# Minibinder variants against a CBS domain-containing protein

The target is a CBS domain-containing protein from unclassified Candidatus Bipolaricaulota.

Target sequence: MRVSEIMTKDITAVEREVPVRELIFILENAEMPNMPVVDEDGKLIGFISERDIIRAALPGYFEMLHSASFLPDMNQLAKKLAQIADDPIEKYMHREVYYVTEDDDDLRAAELIIREGVKNLPVVDHEGRLVGRVRRIDLLRHFL

Starting binder: DFEERSKELIKKVEEAKKEGKRVIVVVTSFSEETLDFYKRFKKKLRELDLNVVFAFLNPPKGKDFEVLPIN

Predicted structure:
């Protein structure tokens, strides 16, 4: 079957110039851990997550958690978040994107969902515009 | 119509900005008509020096465009 036959046409995404402050509000309201990032033509250009924002505010934070002497300073985190809050998410987004096209088959979509460990696989058209998603649950229903 | 719909949305953006709020304009579809409106509206907001943030959210919570004041 083609991706176009199983995909959900609903779209959730943000523009690359969205400030970090607004992204956090959007992520909370969308209840999504990751957000596709699009340009002004709707083309998929990246992904951004809560984890990316933490890395931006505190470089090396996750690496330092292994230290027995590491004591996180929550005032430092708050200060760093305030410093980047008005930065565009483009500064912190992942530019290497994963996706399928409407013409790809269901097995290609399944492979990427498993490999990337994601619940939602972006679907783009032939010009790279975000047109939908394949949900992990869509594949489970399709194969059963 | 673009002029009538954009005028209504602009009033909401201006009202929120006057109150010192930040504004997110939510777009609830990627239809050709909606994207055309979005591009024209974004351009018009820039001409008026009205800075807003656009987000594309699903499922739709109302009309194709929603002005969401925050902070």
């Amino acid at each position: 079957m083609r991706v176009s036959e199983i995909m959900t046409k609903d779209i959730t995404a943000v523009e690359r110039e969205v400030p970090v402050r607004e992204l956090i509000f959007i992520l909370e309201n969308a209840e999504m851990p990751n957000m596709p990032v699009v340009d002004e033509d709707g083309k998929l250009i990246g992904f951004i997550s809560e984890r990316d924002i933490i890395r931006a505010a505190l470089p090396g934070y996750f690496e330092m958690l292994h230290s027995a002497s590491f004591l996180p300073d929550m005032n430092q985190l708050a200060k760093k978040l305030a410093q980047i809050a008005d930065d565009p998410i483009e500064k912190y987004m992942h530019r290497e994107v994963y996706y399928v096209t409407e013409d790809d088959d269901d097995l290609r979509a399944a492979e990427l969902i498993i490999r990337e460990g994601v619940k939602n696989l972006p679907v783009v058209d032939h010009e790279g515009r975000l047109v939908g998603r394949v949900r992990r649950i869509d594949l489970l229903r399709h194969f059963l | 119509d673009f002029e009538e719909r954009s005028k209504e949305l602009i009033k909401k953006v201006e009202e929120a900005k006057k109150e010192g709020k930040r504004v997110i304009v939510v777009v609830t579809s990627f239809s050709e008509e909606t994207l055309d409106f979005y591009k024209r509206f974004k351009k018009k907001l820039r001409e008026l020096d009205l800075n807003v943030v656009f987000a594309f959210l699903n499922p739709p919570k109302g009309k194709d465009f929603e002005v969401l004041p925050i902070n």

Nothing was measured in a lab: the structures are computed, and every effect was judged from a prediction of the interface.

## The second helix, second strand and loops

The first variant changed the binder's Lys42 to Arg, Phe54 to Arg and Asn58 to Pro, and it underperformed the starting design in silico. Lys42 had formed salt bridges with target Glu15 and Glu17, Phe54 had rested against target Glu15, and Asn58 against target Asp10. The variant could not be placed reliably, so extra positive charge was evidently not enough, even beside acidic residues.

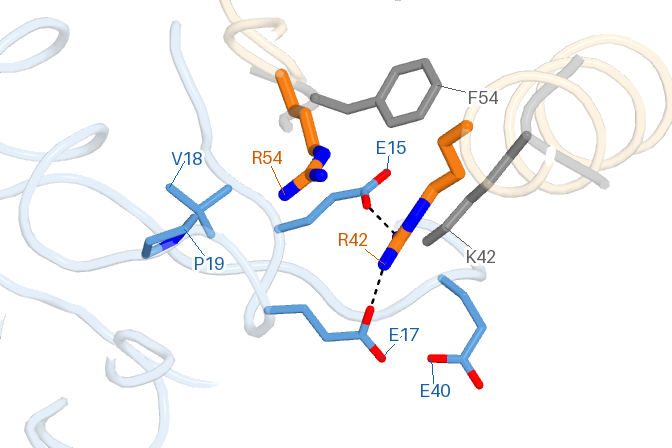
Binder Phe54 to Arg and Lys42 to Arg near target Glu15, Glu17 and Glu40, with old side chains gray, new ones orange and target residues blue. Here and below, any dashes link polar atoms that lie close in one sampled model; the text goes by what most predictions agree on, which may be fewer bonds.

With Arg46 to Phe, Asn58 to Asp and Leu68 to Phe, predicted binding was weaker. Arg46 had only grazed target Glu17, while Leu68 had leaned on target Phe25. An aspartate at 58 might be repelled by target Asp10, but no dependable pose emerged to support that.

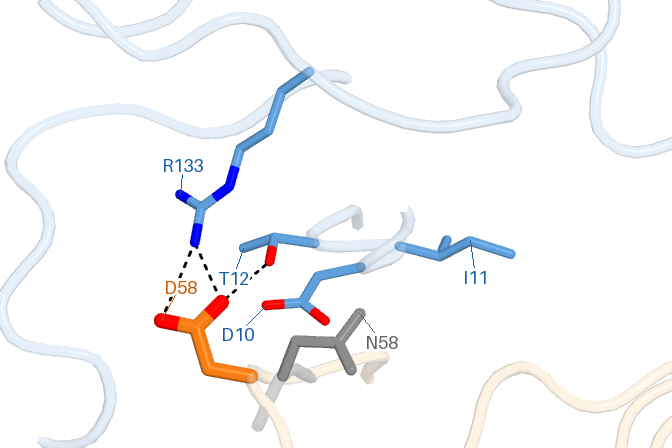
Binder Asn58 to Asp, with target Asp10, Ile11 and Thr12.

Changing Phe30 to Met, Lys39 to Arg and Val53 to Ser made the modelled interaction much stronger. Met30 kept the loop's contact with target Ile11 and traded target Leu130 for Val38. Arg39, on the second helix, retained the salt bridge to target Asp41 and added packing and a hydrogen bond to the backbone of target Glu40, as its broad guanidinium group allows. Ser53 still touched target Val18 and Glu22, but not Pro19.

Elsewhere, binder Phe54 gained backbone hydrogen bonds with target Glu15, and binder Glu32 a salt bridge with target Arg129. The credit could not be divided among the three changes. All were carried forward as the current lead.

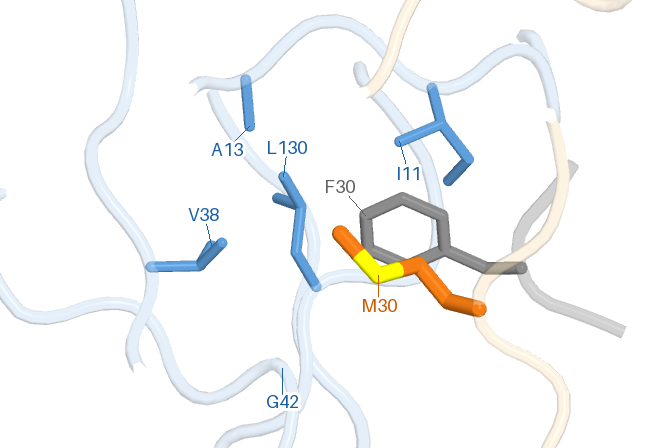
Binder Phe30 to Met, with target Ile11, Val38 and Leu130.

Phe56 to Ala, on its own, weakened the modelled interaction. This second-strand residue kept its backbone hydrogen bond with target Ala13 and now touched target Ile11, but it no longer packed against target Ala13 and Val38. A methyl group probably covered too little of that hydrophobic patch.

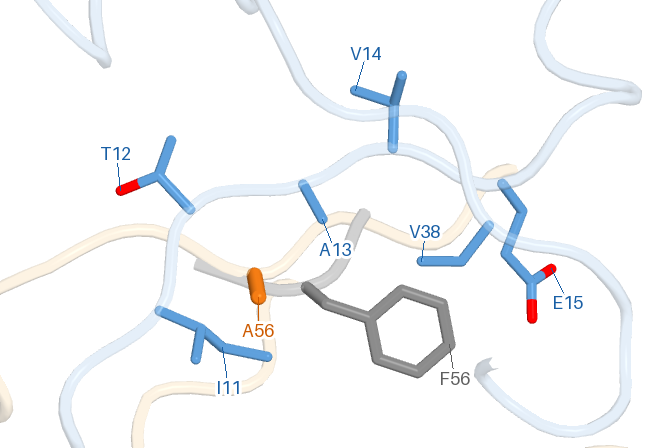
Binder Phe56 to Ala, with target Ile11, Ala13 and Val38.

The pair Glu32 to Ala and Lys42 to Phe underperformed the current lead by a wide margin in silico. Glu32 had paired with target Arg129, and Lys42 with target Glu15, Glu17 and Glu40. Neither replacement held a steady contact, and the binder shifted. Removing complementary charges from both ends of the helix was the likely cause.

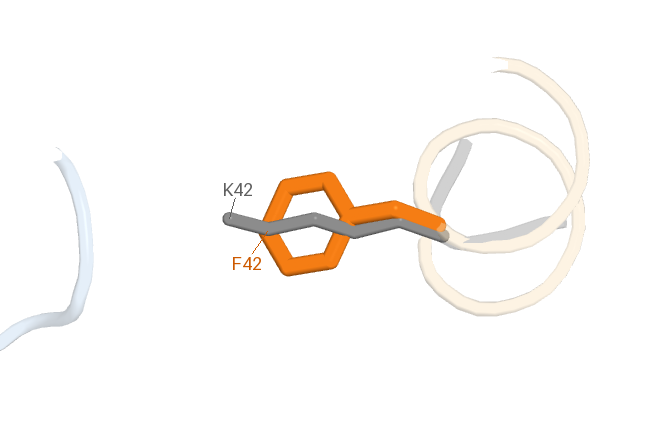
Binder Lys42 to Phe, with the old binder laid onto the new pose and no target residue close enough to draw.

Predicted binding was much weaker after Phe54 to Leu. Leucine still touched target Glu15, but the backbone hydrogen bonds to that residue disappeared, as did the hydrogen bond from binder Arg39 to target Glu40. A flat ring may seat this strand against the target better than a branched side chain does.

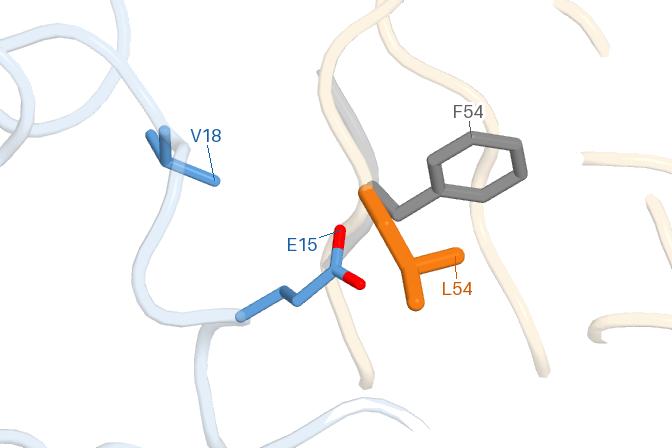
Binder Phe54 to Leu, with target Glu15 and Val18.

## The helix face at target Asp41

A variant with Leu35 to Tyr and Pro59 to Val underperformed in silico. Leu35 had packed against target Asp41, whereas Tyr35 hydrogen-bonded to that residue's backbone. Val59 lost the proline's contact with target Asp10. Binder Glu32 also let go of target Arg129, and binder Tyr38 and Arg39 lost contacts with target Glu40, which may have outweighed the new bond.

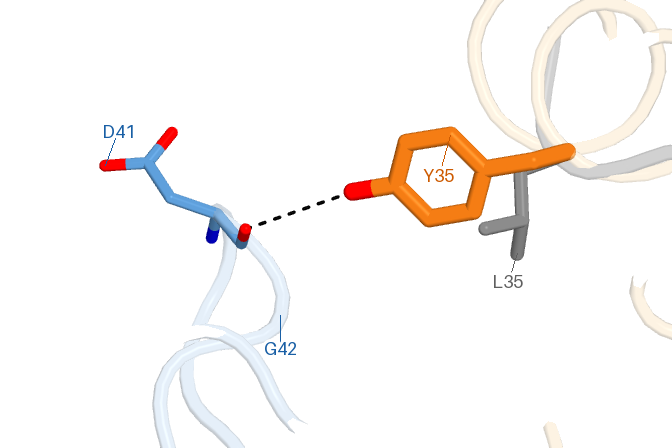
Binder Leu35 to Tyr, with the old binder laid onto the new pose, beside target Asp41 and Gly42.

Leu35 to Val alone made the modelled interaction far weaker. Valine had no steady contact with the target, and the same neighbouring contacts with target Arg129 and Glu40 were lost. It was probably too short to reach target Asp41, and its branching close to the backbone also suits a helix less well.

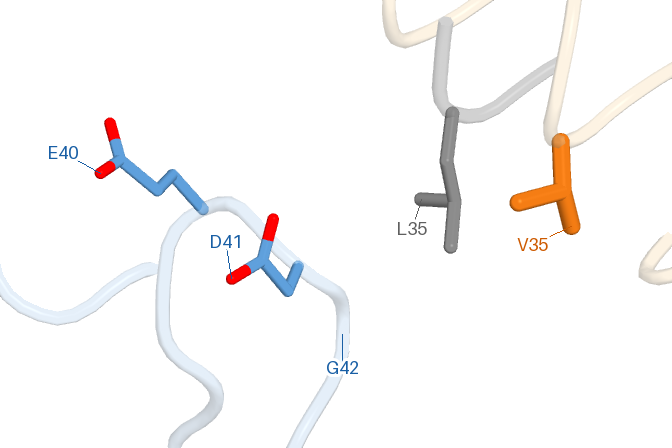
Binder Leu35 to Val, with target Glu40, Asp41 and Gly42.

## Contacts spread across the helix and sheet

For Tyr38 to Leu with Leu57 to Phe, predicted binding was much weaker. Tyr38 had hydrogen-bonded to target Glu15 and packed against target Glu40, while Leu57 had just brushed target Ile11 and Thr12. Losing the hydroxyl or crowding the loop could each have mattered, but the pose was too uncertain to tell.

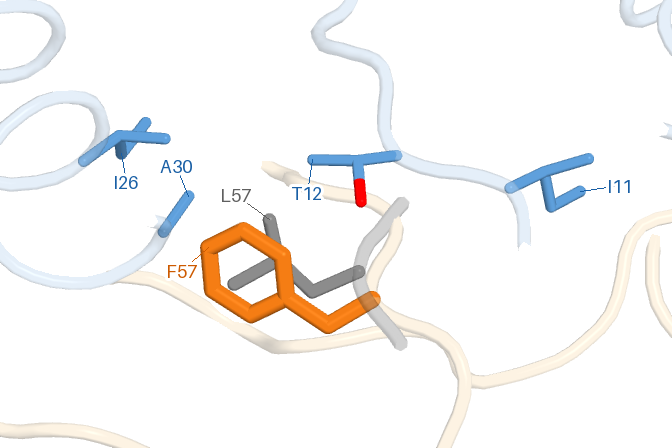
Binder Leu57 to Phe, with target Ile11, Thr12 and Ile26.

Lys42 to Asn together with Ile70 to Val also underperformed badly in silico, and no credible pose was found. Short, neutral asparagine could not reproduce lysine's salt bridges to the target's glutamates. Valine also shortened a third-strand side chain that had touched target Phe25.

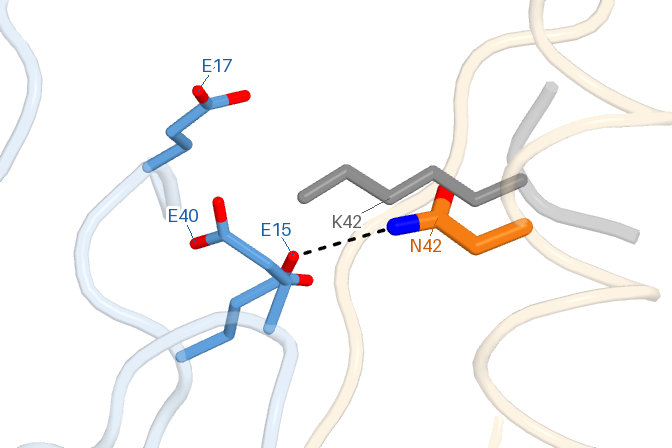
Binder Lys42 to Asn, with target Glu15, Glu17 and Glu40.

The modelled interaction became much weaker with Met30 to Ser, Lys42 to Tyr and Phe56 to Trp. These changes removed the charge facing the target's glutamates and altered both side chains that had covered target Val38, making one small and polar and the other bulkier. With no reliable placement, their effects could not be separated.

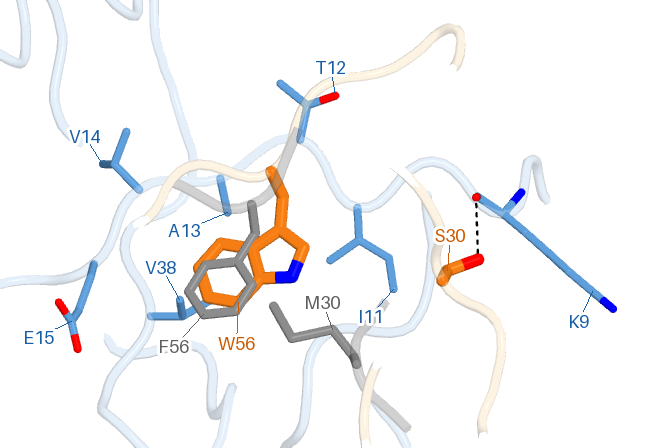
Binder Phe56 to Trp and Met30 to Ser, with target Ile11, Ala13 and Val38.

Combining Leu35 to Trp and Ser53 to Met gave far weaker predicted binding. Leu35 had sat against target Asp41, and Ser53 against target Val18 and Glu22. Larger side chains may not have fitted these close contacts, though the variant's uncertain pose left that unconfirmed.

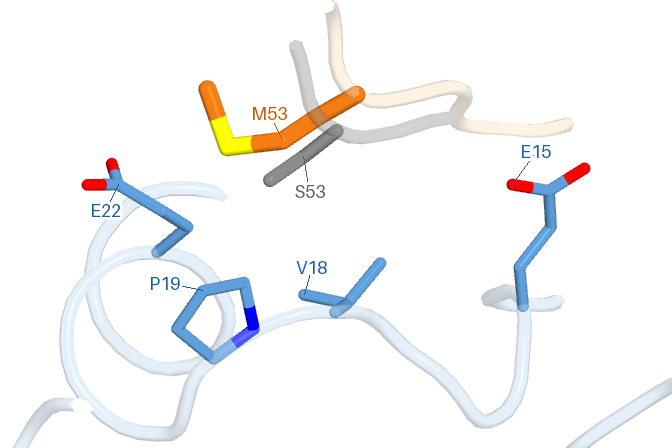
Binder Ser53 to Met, with target Val18, Pro19 and Glu22.

A variant carrying Arg39 to Met and Leu68 to Asn greatly underperformed the current lead in silico. Methionine could supply neither arginine's salt bridge to target Asp41 nor its hydrogen bond to target Glu40. Asparagine put a polar group where leucine had met target Phe25. Either could explain why no trustworthy pose appeared.

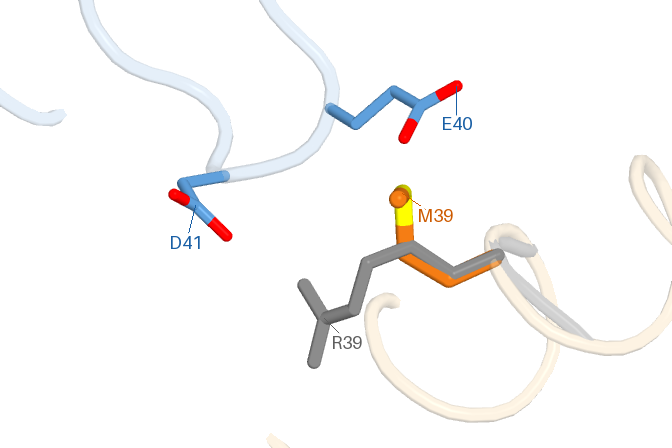
Binder Arg39 to Met, with the variant laid onto the earlier design's pose, beside target Glu40 and Asp41.

## The first and second strands

Ile24 to Val weakened predicted binding. In the first strand, Ile24 had packed against Glu22, Phe25 and Ile26 on a target helix. Valine kept Glu22 and Ile26 but no longer reached Phe25, suggesting that one methyl group's worth of hydrophobic reach mattered here.

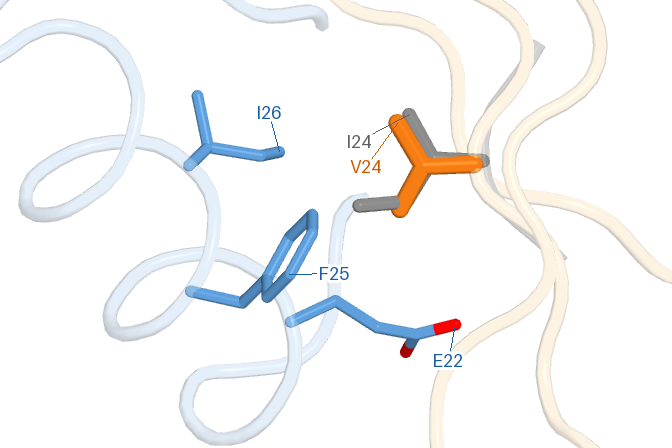
Binder Ile24 to Val, with target Glu22, Phe25 and Ile26.

The single change Phe54 to Trp outperformed the current lead by a large margin in silico. Tryptophan kept the packing and the backbone-to-backbone hydrogen bond with target Glu15, though another hydrogen bond to that residue was lost. The binder shifted, bringing its Met30 against target Gly42 and into a backbone hydrogen bond with target Arg129. Binder Arg22 gave up a salt bridge with target Asp86, but it also left the like-charged target Arg21 and settled on target Phe25.

Together with the leucine result, this suggested that position 54 favors a broad aromatic ring, perhaps through how it seats the whole binder. This variant became the current lead.

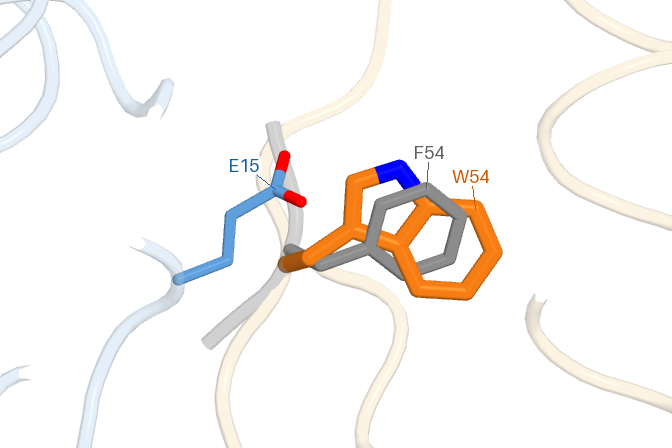
Binder Phe54 to Trp, with target Glu15.

## In and around the second helix

Phe41 to Leu with Asn51 to Lys made the modelled interaction stronger. Neither position touched the target steadily, before or after. Binder Lys42 regained a salt bridge with target Glu40, while hydrogen bonds from binder Met30 to target Arg129 and binder Ser53 to target Glu22 were lost. The contacts did not clearly explain the gain. Both changes were kept in the current lead.

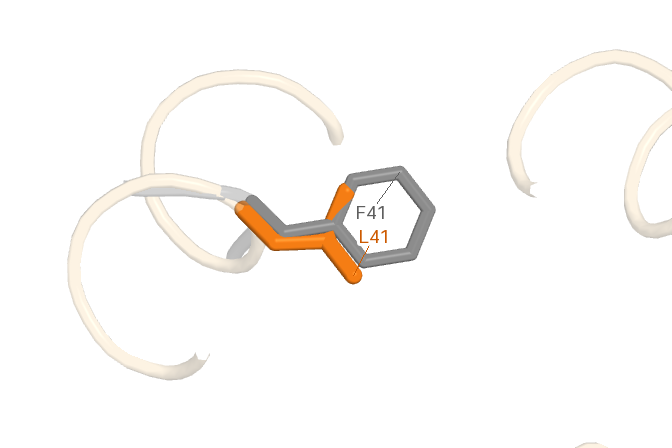
Binder Phe41 to Leu, with no target residue close enough to draw.

With Leu35 to Glu and Phe56 to Leu, predicted binding was far weaker. Leu35 had packed against target Asp41 and Arg129, but Glu35 held no steady contact, possibly because Asp41 repelled it. Leu56 kept the backbone bond with target Ala13, yet touched target Ile11 instead of Glu15 and Val38. The pose moved, returning binder Arg22 to the vicinity of the like-charged target Arg21.

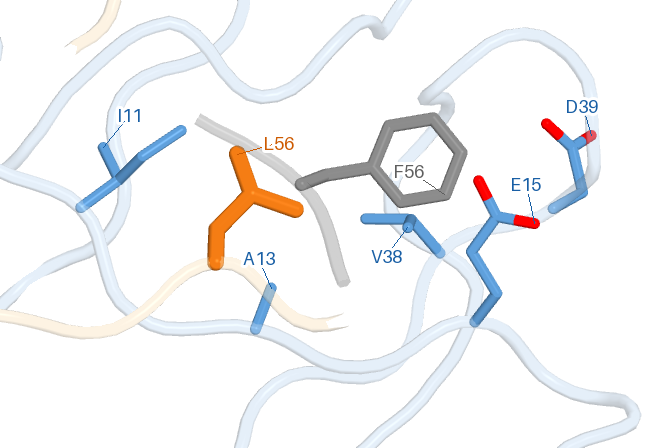
Binder Phe56 to Leu, with target Ile11, Ala13, Glu15 and Val38.

## What the predictions favor at this interface

The best design overall combined Met30, Arg39, Leu41, Lys51, Ser53 and Trp54. It far outperformed the starting binder in silico, and its interface was predicted with confidence.

Final binder: DFEERSKELIKKVEEAKKEGKRVIVVVTSMSEETLDFYRRLKKKLRELDLKVSWAFLNPPKGKDFEVLPIN

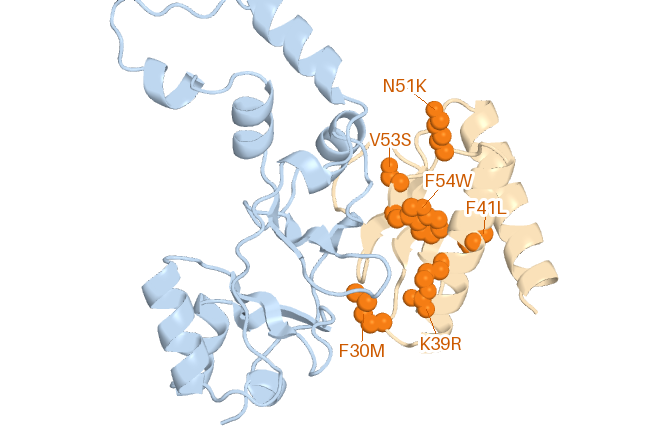
The whole final complex, with the target pale blue, the binder pale orange and side chains that differ from the start as orange spheres.

The predictions favor a binder strand that pairs its backbone with target Ala13 and Glu15 and carries two aromatic side chains: tryptophan at 54 against target Glu15, and phenylalanine at 56 over target Val38. The following binder loop extends the backbone bonding to target Ile11 and Thr12. Nearby, they favor hydrophobic side chains with enough reach: binder Ile24 against the target helix at Ile26, Leu35 against target Asp41 and Arg129, and Met30 by target Leu130.

Along the binder's second helix, they favor polar groups matched to their partners: Arg39 for target Glu40 and Asp41, Lys42 for target Glu15, Glu17 and Glu40, Tyr38 for target Glu15, and Glu32 for target Arg129. These preferences, like that for Met30, are less certain because the positions were only changed in combination.

The clearest things to avoid are smaller side chains at binder positions 24, 35, 54 and 56. The predictions also lean against neutralizing the helix's charges, putting bulk or acid at 35, and leaving binder Arg22 beside target Arg21.